The surface that the binder covered on the regulatory protein RecX, from Idiomarinaceae, was made mostly of helices and the loops at their ends. It ran from a patch of aromatic and small nonpolar side chains, across a helix bearing glutamate and arginine, to an acidic helix end. The binder was an 80-residue minibinder, and each variant was ranked against the parent sequence, meaning the best design up to that round. All structures and outcomes here were computed rather than measured, and real binding may differ.

Target sequence: MDESSEYDEKALRDSAFRLLAMREQSRTELKRKLIQKQWPAEMVNRVVDELKQEGWQSDERFAGSFIREKVGQKQGRLKIMAQATQQKGVATEIVEDVLESMEVDWFELCAELKQKKFGDDDPADEKEWSRQVRFLQQRGFTPEQIFACVNRPRR

Starting binder: SKDENDRKLLRILKQELKTAYKFLLYKMEALREVLESGDTSRGARDDIIRFTIMIIVDILIIITNVILILAVEEKMRARQ

Co-folded model of the target and the binder:
Amino acid sequence: MDESSEYDEKALRDSAFRLLAMREQSRTELKRKLIQKQWPAEMVNRVVDELKQEGWQSDERFAGSFIREKVGQKQGRLKIMAQATQQKGVATEIVEDVLESMEVDWFELCAELKQKKFGDDDPADEKEWSRQVRFLQQRGFTPEQIFACVNRPRR
Amino acid sequence: SKDENDRKLLRILKQELKTAYKFLLYKMEALREVLESGDTSRGARDDIIRFTIMIIVDILIIITNVILILAVEEKMRARQ
């Protein structure tokens, strides 16, 4: 590697290190941000893999941080899985393993979100019931979780 | 098992704590270098502000991770 190429890789590594110093990054997201900064993809792949091997980048740590943030925002499992795997590129088994280790009570979390957003009272009519169900579905909760805390009104 | 899940989470949190501490040391050294350089440019002043904020955020992350680690360890002890 000539002197110019070695200097370029050092500058790329410093750029990657700054991003990681700000927050945990998935491998895919870190690569994407660096490519967006116009770094060559082959060099990005090599440097990011080195940072992963050295322990500076970890998809497992990223998943832990990401999931804790989303659970704190009261998002459901389905949405968290989709975002972590599809948007952040974390392997499904890594996300599932980290989620399992946290033992989140999704029923309680859904009920807490329903209480926070809509209050204790049951929906007064079918229109309100449908609105609450749709909102909770969009937050990534399952029908079983939603119907445990959102009671359908009698006609 | 619950014990196995707690051990996994504890390992992840401790790795996060260790990494956050390493990054804190990096940012403290970077801040020290800017302050000792004598550089008074706008770029240097912006770097000082940025590193200071990031150091504060890292300290908060470290505190949060310590609290979570202690909570998981207490949960595991309660099951003995």

The first round made L9Y in binder helix 1. Leu9 had no contacts I could trust, because the starting design could not be placed reliably on the target. Relative to that design, predicted binding improved greatly, and L9Y was carried forward. Tyr9 hydrogen-bonded to the target's Arg68 and lay against its Ser101 and Met102. A ring with a polar tip probably suited this spot because it could bridge two target helices.

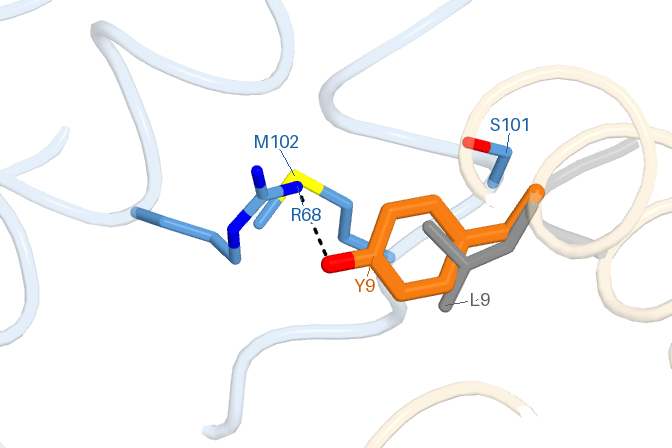
L9Y, with the old side chain in gray, the new one in orange, and target Arg68, Ser101 and Met102 in blue. Each close-up shows one of several predicted models, with close polar atoms joined by dashes; the text follows the consensus of the predictions, so the two can differ.

Next came K27Y, farther along helix 1, where Lys27 rested on target Ala21 and hydrogen-bonded to its backbone. Set against the parent sequence, the variant was predicted to be a much weaker binder and was dropped. The binder took a different pose, with Tyr27 against target Val133 and hydrogen-bonded to Gln137. In this background, the lysine may have helped hold the original placement.

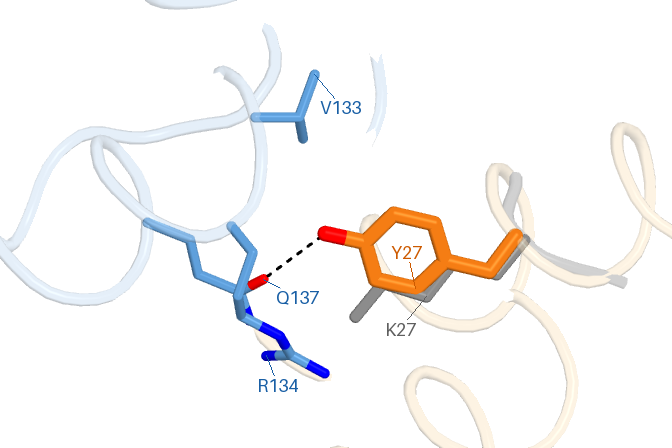
K27Y with target Val133, Arg134 and Gln137, the old binder superimposed on the new pose.

T19H replaced a helix 1 threonine that leaned on target Arg61. The computed call was worse, so Thr19 stayed. His19 still touched Arg61 and added a hydrogen bond to the backbone of target Gly55, while binder Met54 gained contact with target Met22. These added contacts did not explain the decline.

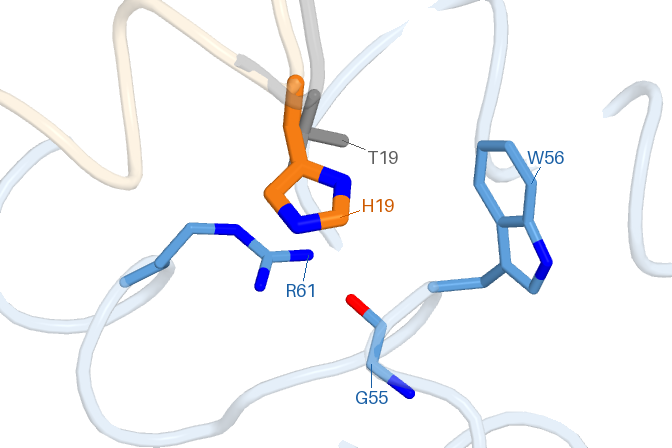
T19H beside target Gly55, Trp56 and Arg61.

F23L changed the helix 1 residue that sat among the target's Phe17, Leu20, Ala21 and Trp56. With leucine installed, the design was expected to be a far inferior binder, and Phe23 was retained. Leu23 kept the other neighbours but no longer reached Leu20. This hydrophobic patch apparently needed the length and flat face of the ring to fill it.

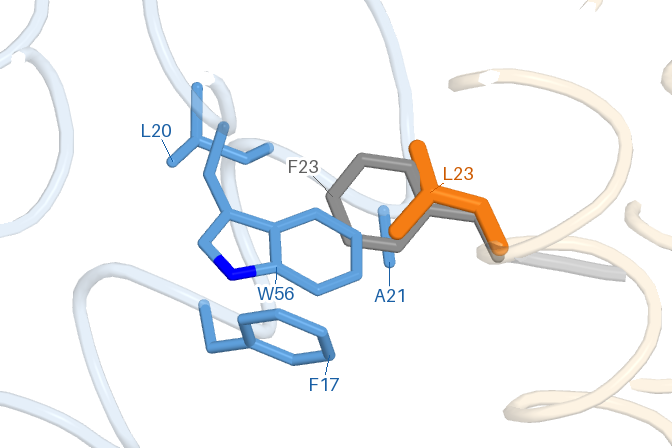
F23L among target Phe17, Leu20, Ala21 and Trp56.

In helix 2, L68A shortened binder Leu68, which lay against the target's Arg68. Modelled binding deteriorated relative to the parent sequence, and the edit was set aside. Ala68 made no lasting contact with the target. Binder Thr19 gained a hydrogen bond to target Arg61, but that seemingly did not repay the lost packing against the long Arg68 side chain.

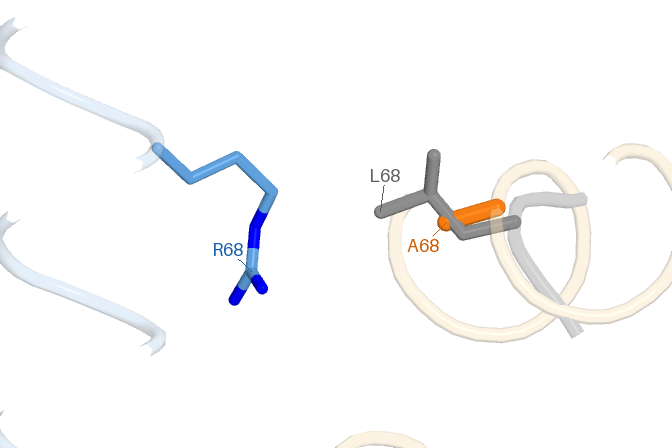
The binder edit L68A next to target Arg68.

N5L lay near the start of helix 1. Asn5 touched target Glu100, Ser101 and Glu103, hydrogen-bonding to Glu103 and to the backbone of Glu100. The variant was a weaker predicted binder than the parent sequence and was not kept. Leu5 touched the same residues without the hydrogen bonds, which suggested that this acidic helix end called for a polar partner.

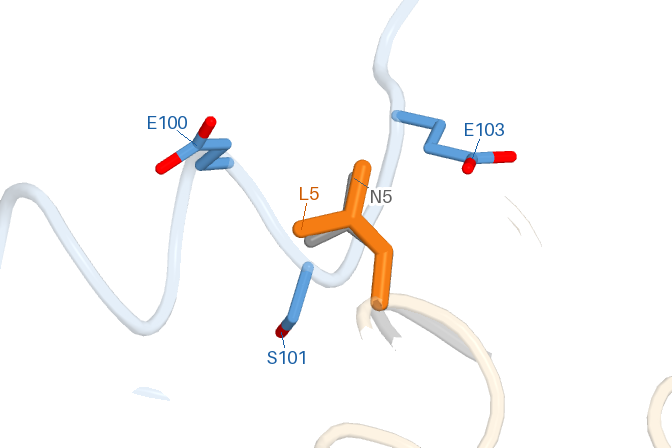
N5L against target Glu100, Ser101 and Glu103.

R11K exchanged one positive side chain for another in helix 1, where Arg11 formed a salt bridge with target Glu60. The prediction came out worse, leaving Arg11 in place. Lys11 found no stable partner, and binder Lys8 lost its contact with target Ser101. Charge alone seemed insufficient, perhaps because arginine reaches farther and presents a broader group to a carboxylate.

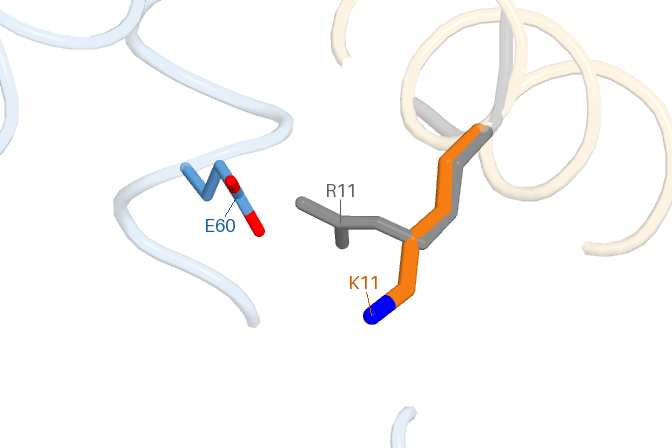
R11K near target Glu60.

Y9F removed the hydroxyl from binder Tyr9, which bonded to target Arg68 while the side chain covered Ser101 and Met102. With phenylalanine there, the binder was predicted to be inferior, so tyrosine remained. Phe9 preserved the packing but lost the hydrogen bond, and binder Leu68 also came away from target Arg68. The hydroxyl may therefore have held the arginine where the leucine could meet it.

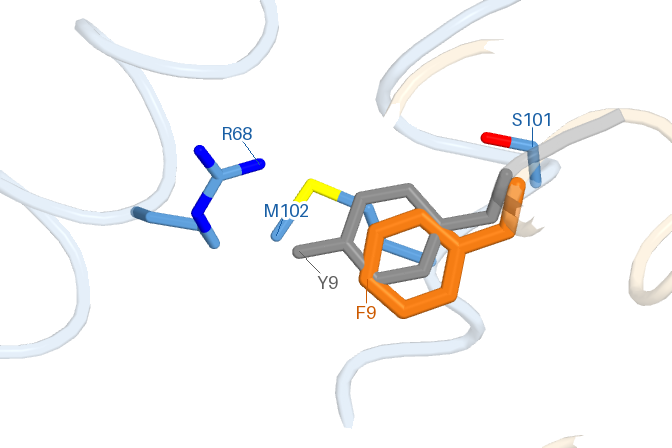
Y9F with target Arg68, Ser101 and Met102.

Y26T put a small, branched residue in place of helix 1's Tyr26, which rested against target Phe17. Predicted binding fell sharply relative to the parent sequence, and the edit was discarded. The binder could no longer be positioned with confidence, so Thr26 had no contacts to interpret. I inferred that the ring against Phe17 had helped seat this end of the helix.

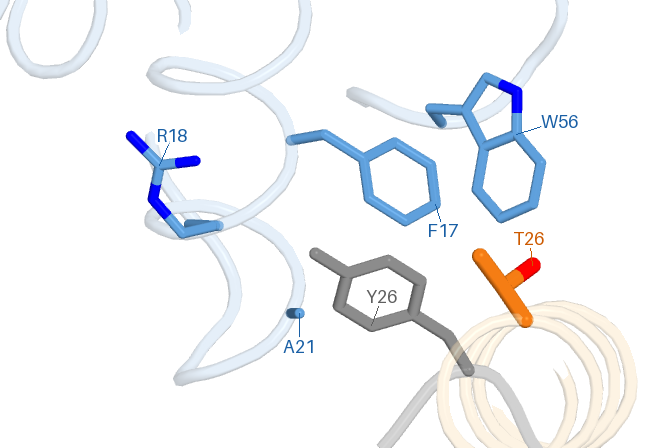
Y26T with target Phe17, Arg18, Ala21 and Trp56.

E16W altered the middle of helix 1, where Glu16 lay along target Arg61 and formed a salt bridge with target Arg68. Against the parent sequence, this variant was modelled as a far weaker binder and went no further. It had no dependable pose. Removing a negative charge between arginines and adding a bulky indole could each have contributed.

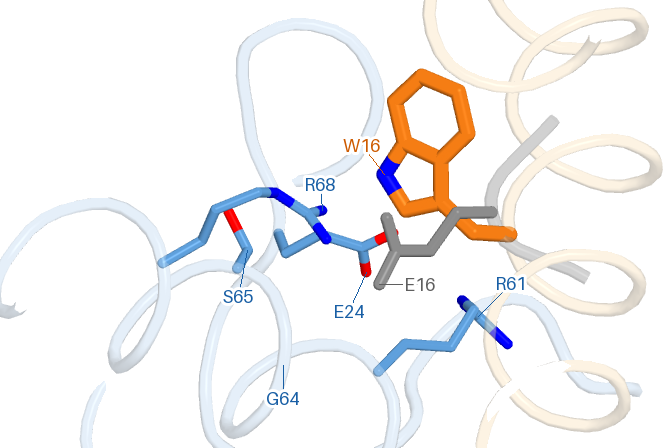
E16W with target Glu24, Arg61, Gly64, Ser65 and Arg68.

D58N neutralized Asp58 in helix 2, a residue with no consistent target contact. The computed verdict was better, and the parent sequence became L9Y+D58N. Asn58 made no consistent contact either, so direct interactions offered no explanation. A neutral amide might simply have been easier than a charge to accommodate in this part of the binder.

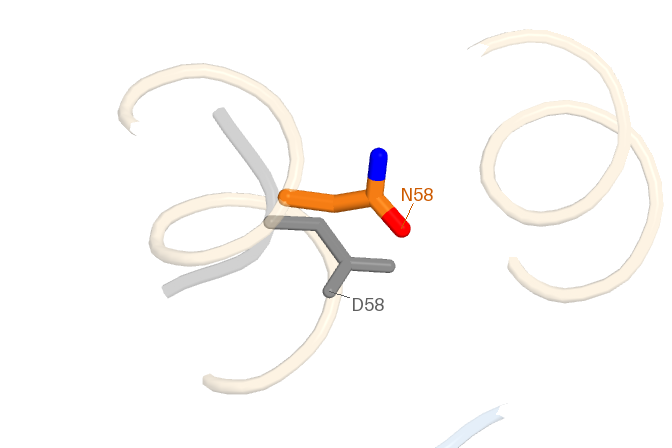
D58N, with no target residue close enough to be drawn.

K2G removed the side chain of Lys2, which only grazed target Glu103 from the tip of helix 1. With glycine installed, the design was expected to be a roughly equivalent binder, and the parent sequence stood. Gly2 also brushed Glu103, while binder Arg79 gained a salt bridge to that glutamate. The lysine probably contributed little.

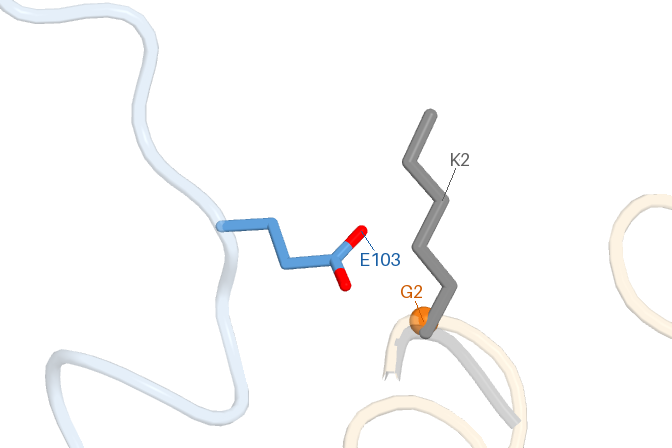
K2G beside target Glu103.

R11Q returned to binder Arg11 and its salt bridge with target Glu60, this time with a neutral amide. Relative to the parent sequence, predicted binding deteriorated, and arginine was kept. Gln11 held no persistent contact, and binder Lys8 again parted from target Ser101. That lysine and glutamine behaved alike suggested a need for both arginine's charge and its geometry.

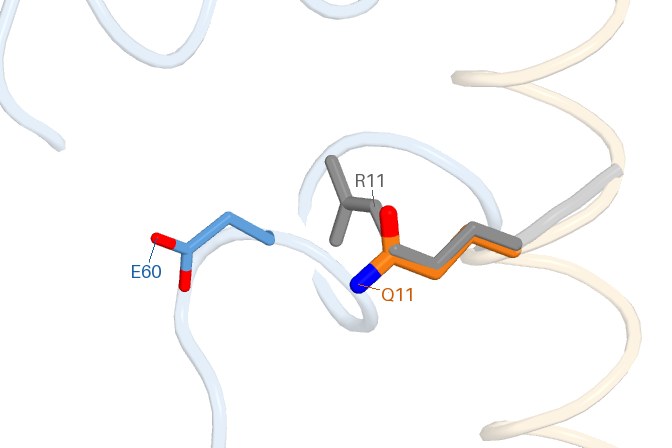
R11Q near target Glu60.

L68F enlarged the helix 2 leucine that lay against target Arg68. The variant was computed to be a weaker binder than the parent sequence and was left behind. Phe68 still touched the arginine, so lost contact was not the explanation. Taken with the alanine result, this pointed to a preference for leucine's intermediate size or aliphatic shape.

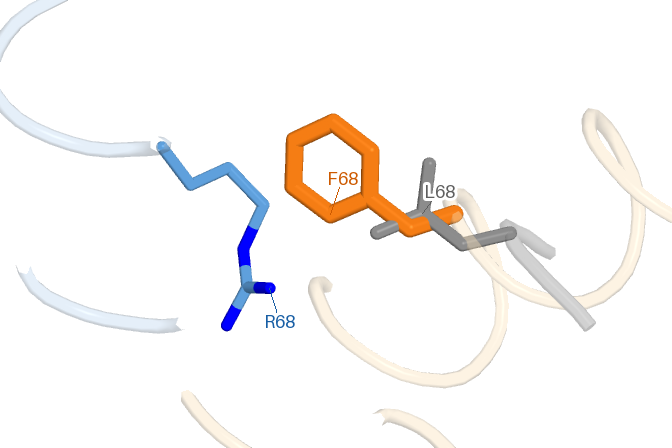
The binder edit L68F next to target Arg68.

M54I swapped the flexible Met54 of helix 2, then in contact with target Met22, for a branched side chain. The predicted call was better, making the parent sequence L9Y+M54I+D58N. Ile54 met both Ala21 and Met22 of the target, binder Ile53 and Val57 closed onto Met22, and binder Asn58 now hydrogen-bonded to the Ala21 backbone. Meanwhile, binder Tyr26 and Lys27 lost their hold on Ala21, including the lysine's hydrogen bond. The more compact isoleucine probably let helix 2 settle closer and take over part of this patch from helix 1.

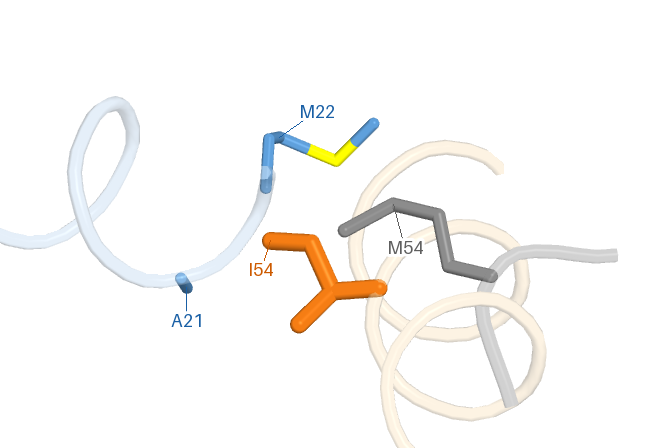
M54I against target Ala21 and Met22.

R7K changed Arg7 of helix 1, which had no regular partner on the target. With this edit, the binder was predicted to be about equivalent, and it was not adopted. Lys7 likewise stayed free of the target. The same exchange had been costly at binder position 11, presumably because a salt bridge was at stake there.

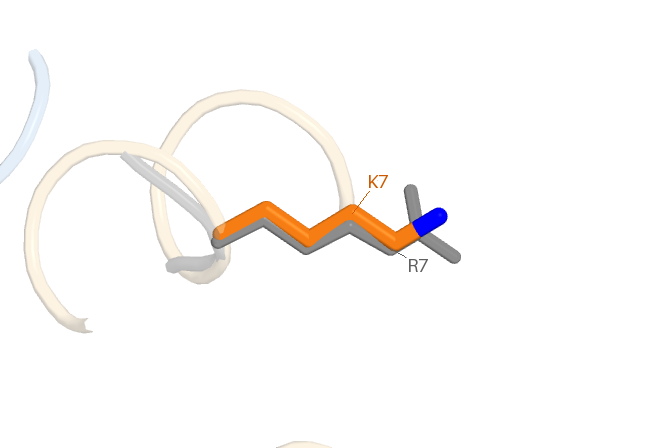
R7K, with no target residue near enough to show.

N58M replaced binder Asn58, by now hydrogen-bonded to the backbone of target Ala21. Modelled binding deteriorated greatly relative to the parent sequence, so asparagine stayed. Met58 only skimmed Ala21, binder Ile53 lost target Met22, and binder Ile54 lost Ala21. A longer side chain unable to donate that hydrogen bond likely loosened the neighbouring packing. Of the residues tried here, only asparagine was both short and uncharged.

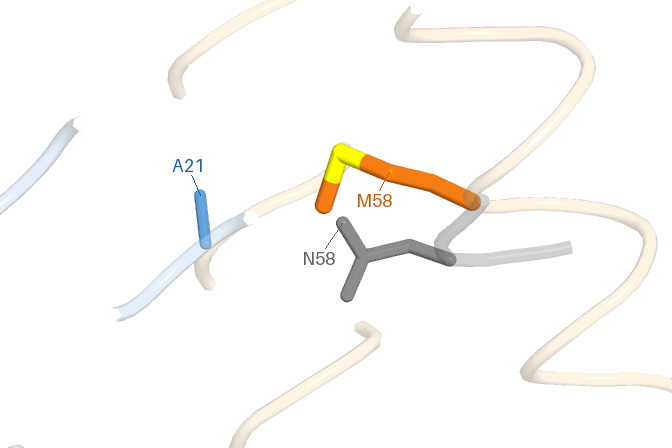
N58M beside target Ala21.

K27Y was then made in the current parent sequence, where Lys27 had no sustained contact with the target. The variant was predicted to be a stronger binder and was carried forward. Tyr27 lay against target Phe17, Arg18 and Ala21 and hydrogen-bonded to the Arg18 backbone, while binder Ile54 traded Ala21 for Arg18. The same edit had fared far worse before M54I+D58N was present. Plausibly, once helix 2 held the Ala21 backbone, the lysine was dispensable and a ring could add packing, although no variant separated the roles of those two edits in the reversal.

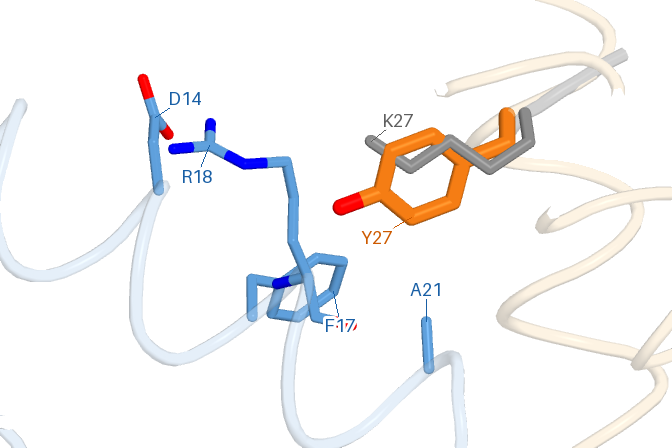
K27Y with target Asp14, Phe17, Arg18 and Ala21.

The best design of the series was L9Y+K27Y+M54I+D58N, which ranked far above the start and had a confidently predicted interface.

Final binder: SKDENDRKYLRILKQELKTAYKFLLYYMEALREVLESGDTSRGARDDIIRFTIIIIVNILIIITNVILILAVEEKMRARQ

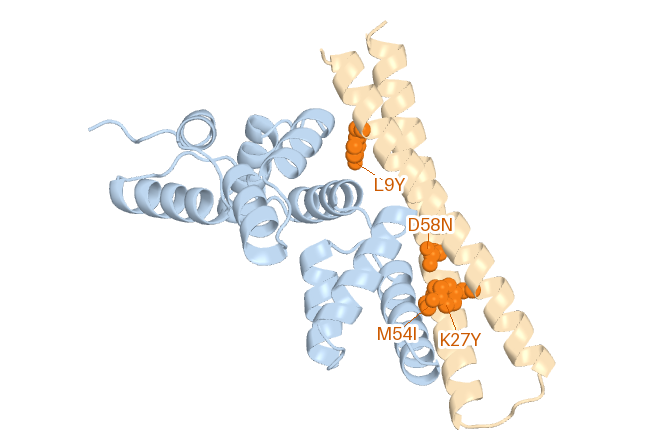
The whole final complex, with the target in pale blue, the binder in pale orange, and side chains that differ from the start as orange spheres.

At the target's hydrophobic patch, around Phe17, Leu20, Ala21 and Trp56, the predictions favored aromatic binder residues: Phe23, Tyr26 and, once Ile54 and Asn58 were present, Tyr27. Next to these, they favored branched aliphatic residues at binder positions 53, 54 and 57 around target Met22, though only 54 was varied, with a small neutral hydrogen-bond donor at 58 for the Ala21 backbone.

Across the polar surface, they favored closely matched partners. Binder Tyr9, Glu16 and Leu68 gave target Arg68 a hydroxyl, a negative charge and a medium-sized nonpolar neighbour. Binder Arg11 paired with target Glu60, binder Thr19 lay against target Arg61, and binder Asn5 bonded to the acidic helix end, while positions 2 and 7 tolerated the edits tried. The predictions argued against shrinking the aromatic anchors, replacing polar partners with hydrophobic residues, substituting lysine or glutamine for Arg11, enlarging Thr19 to histidine, and making Leu68 either smaller or bulkier.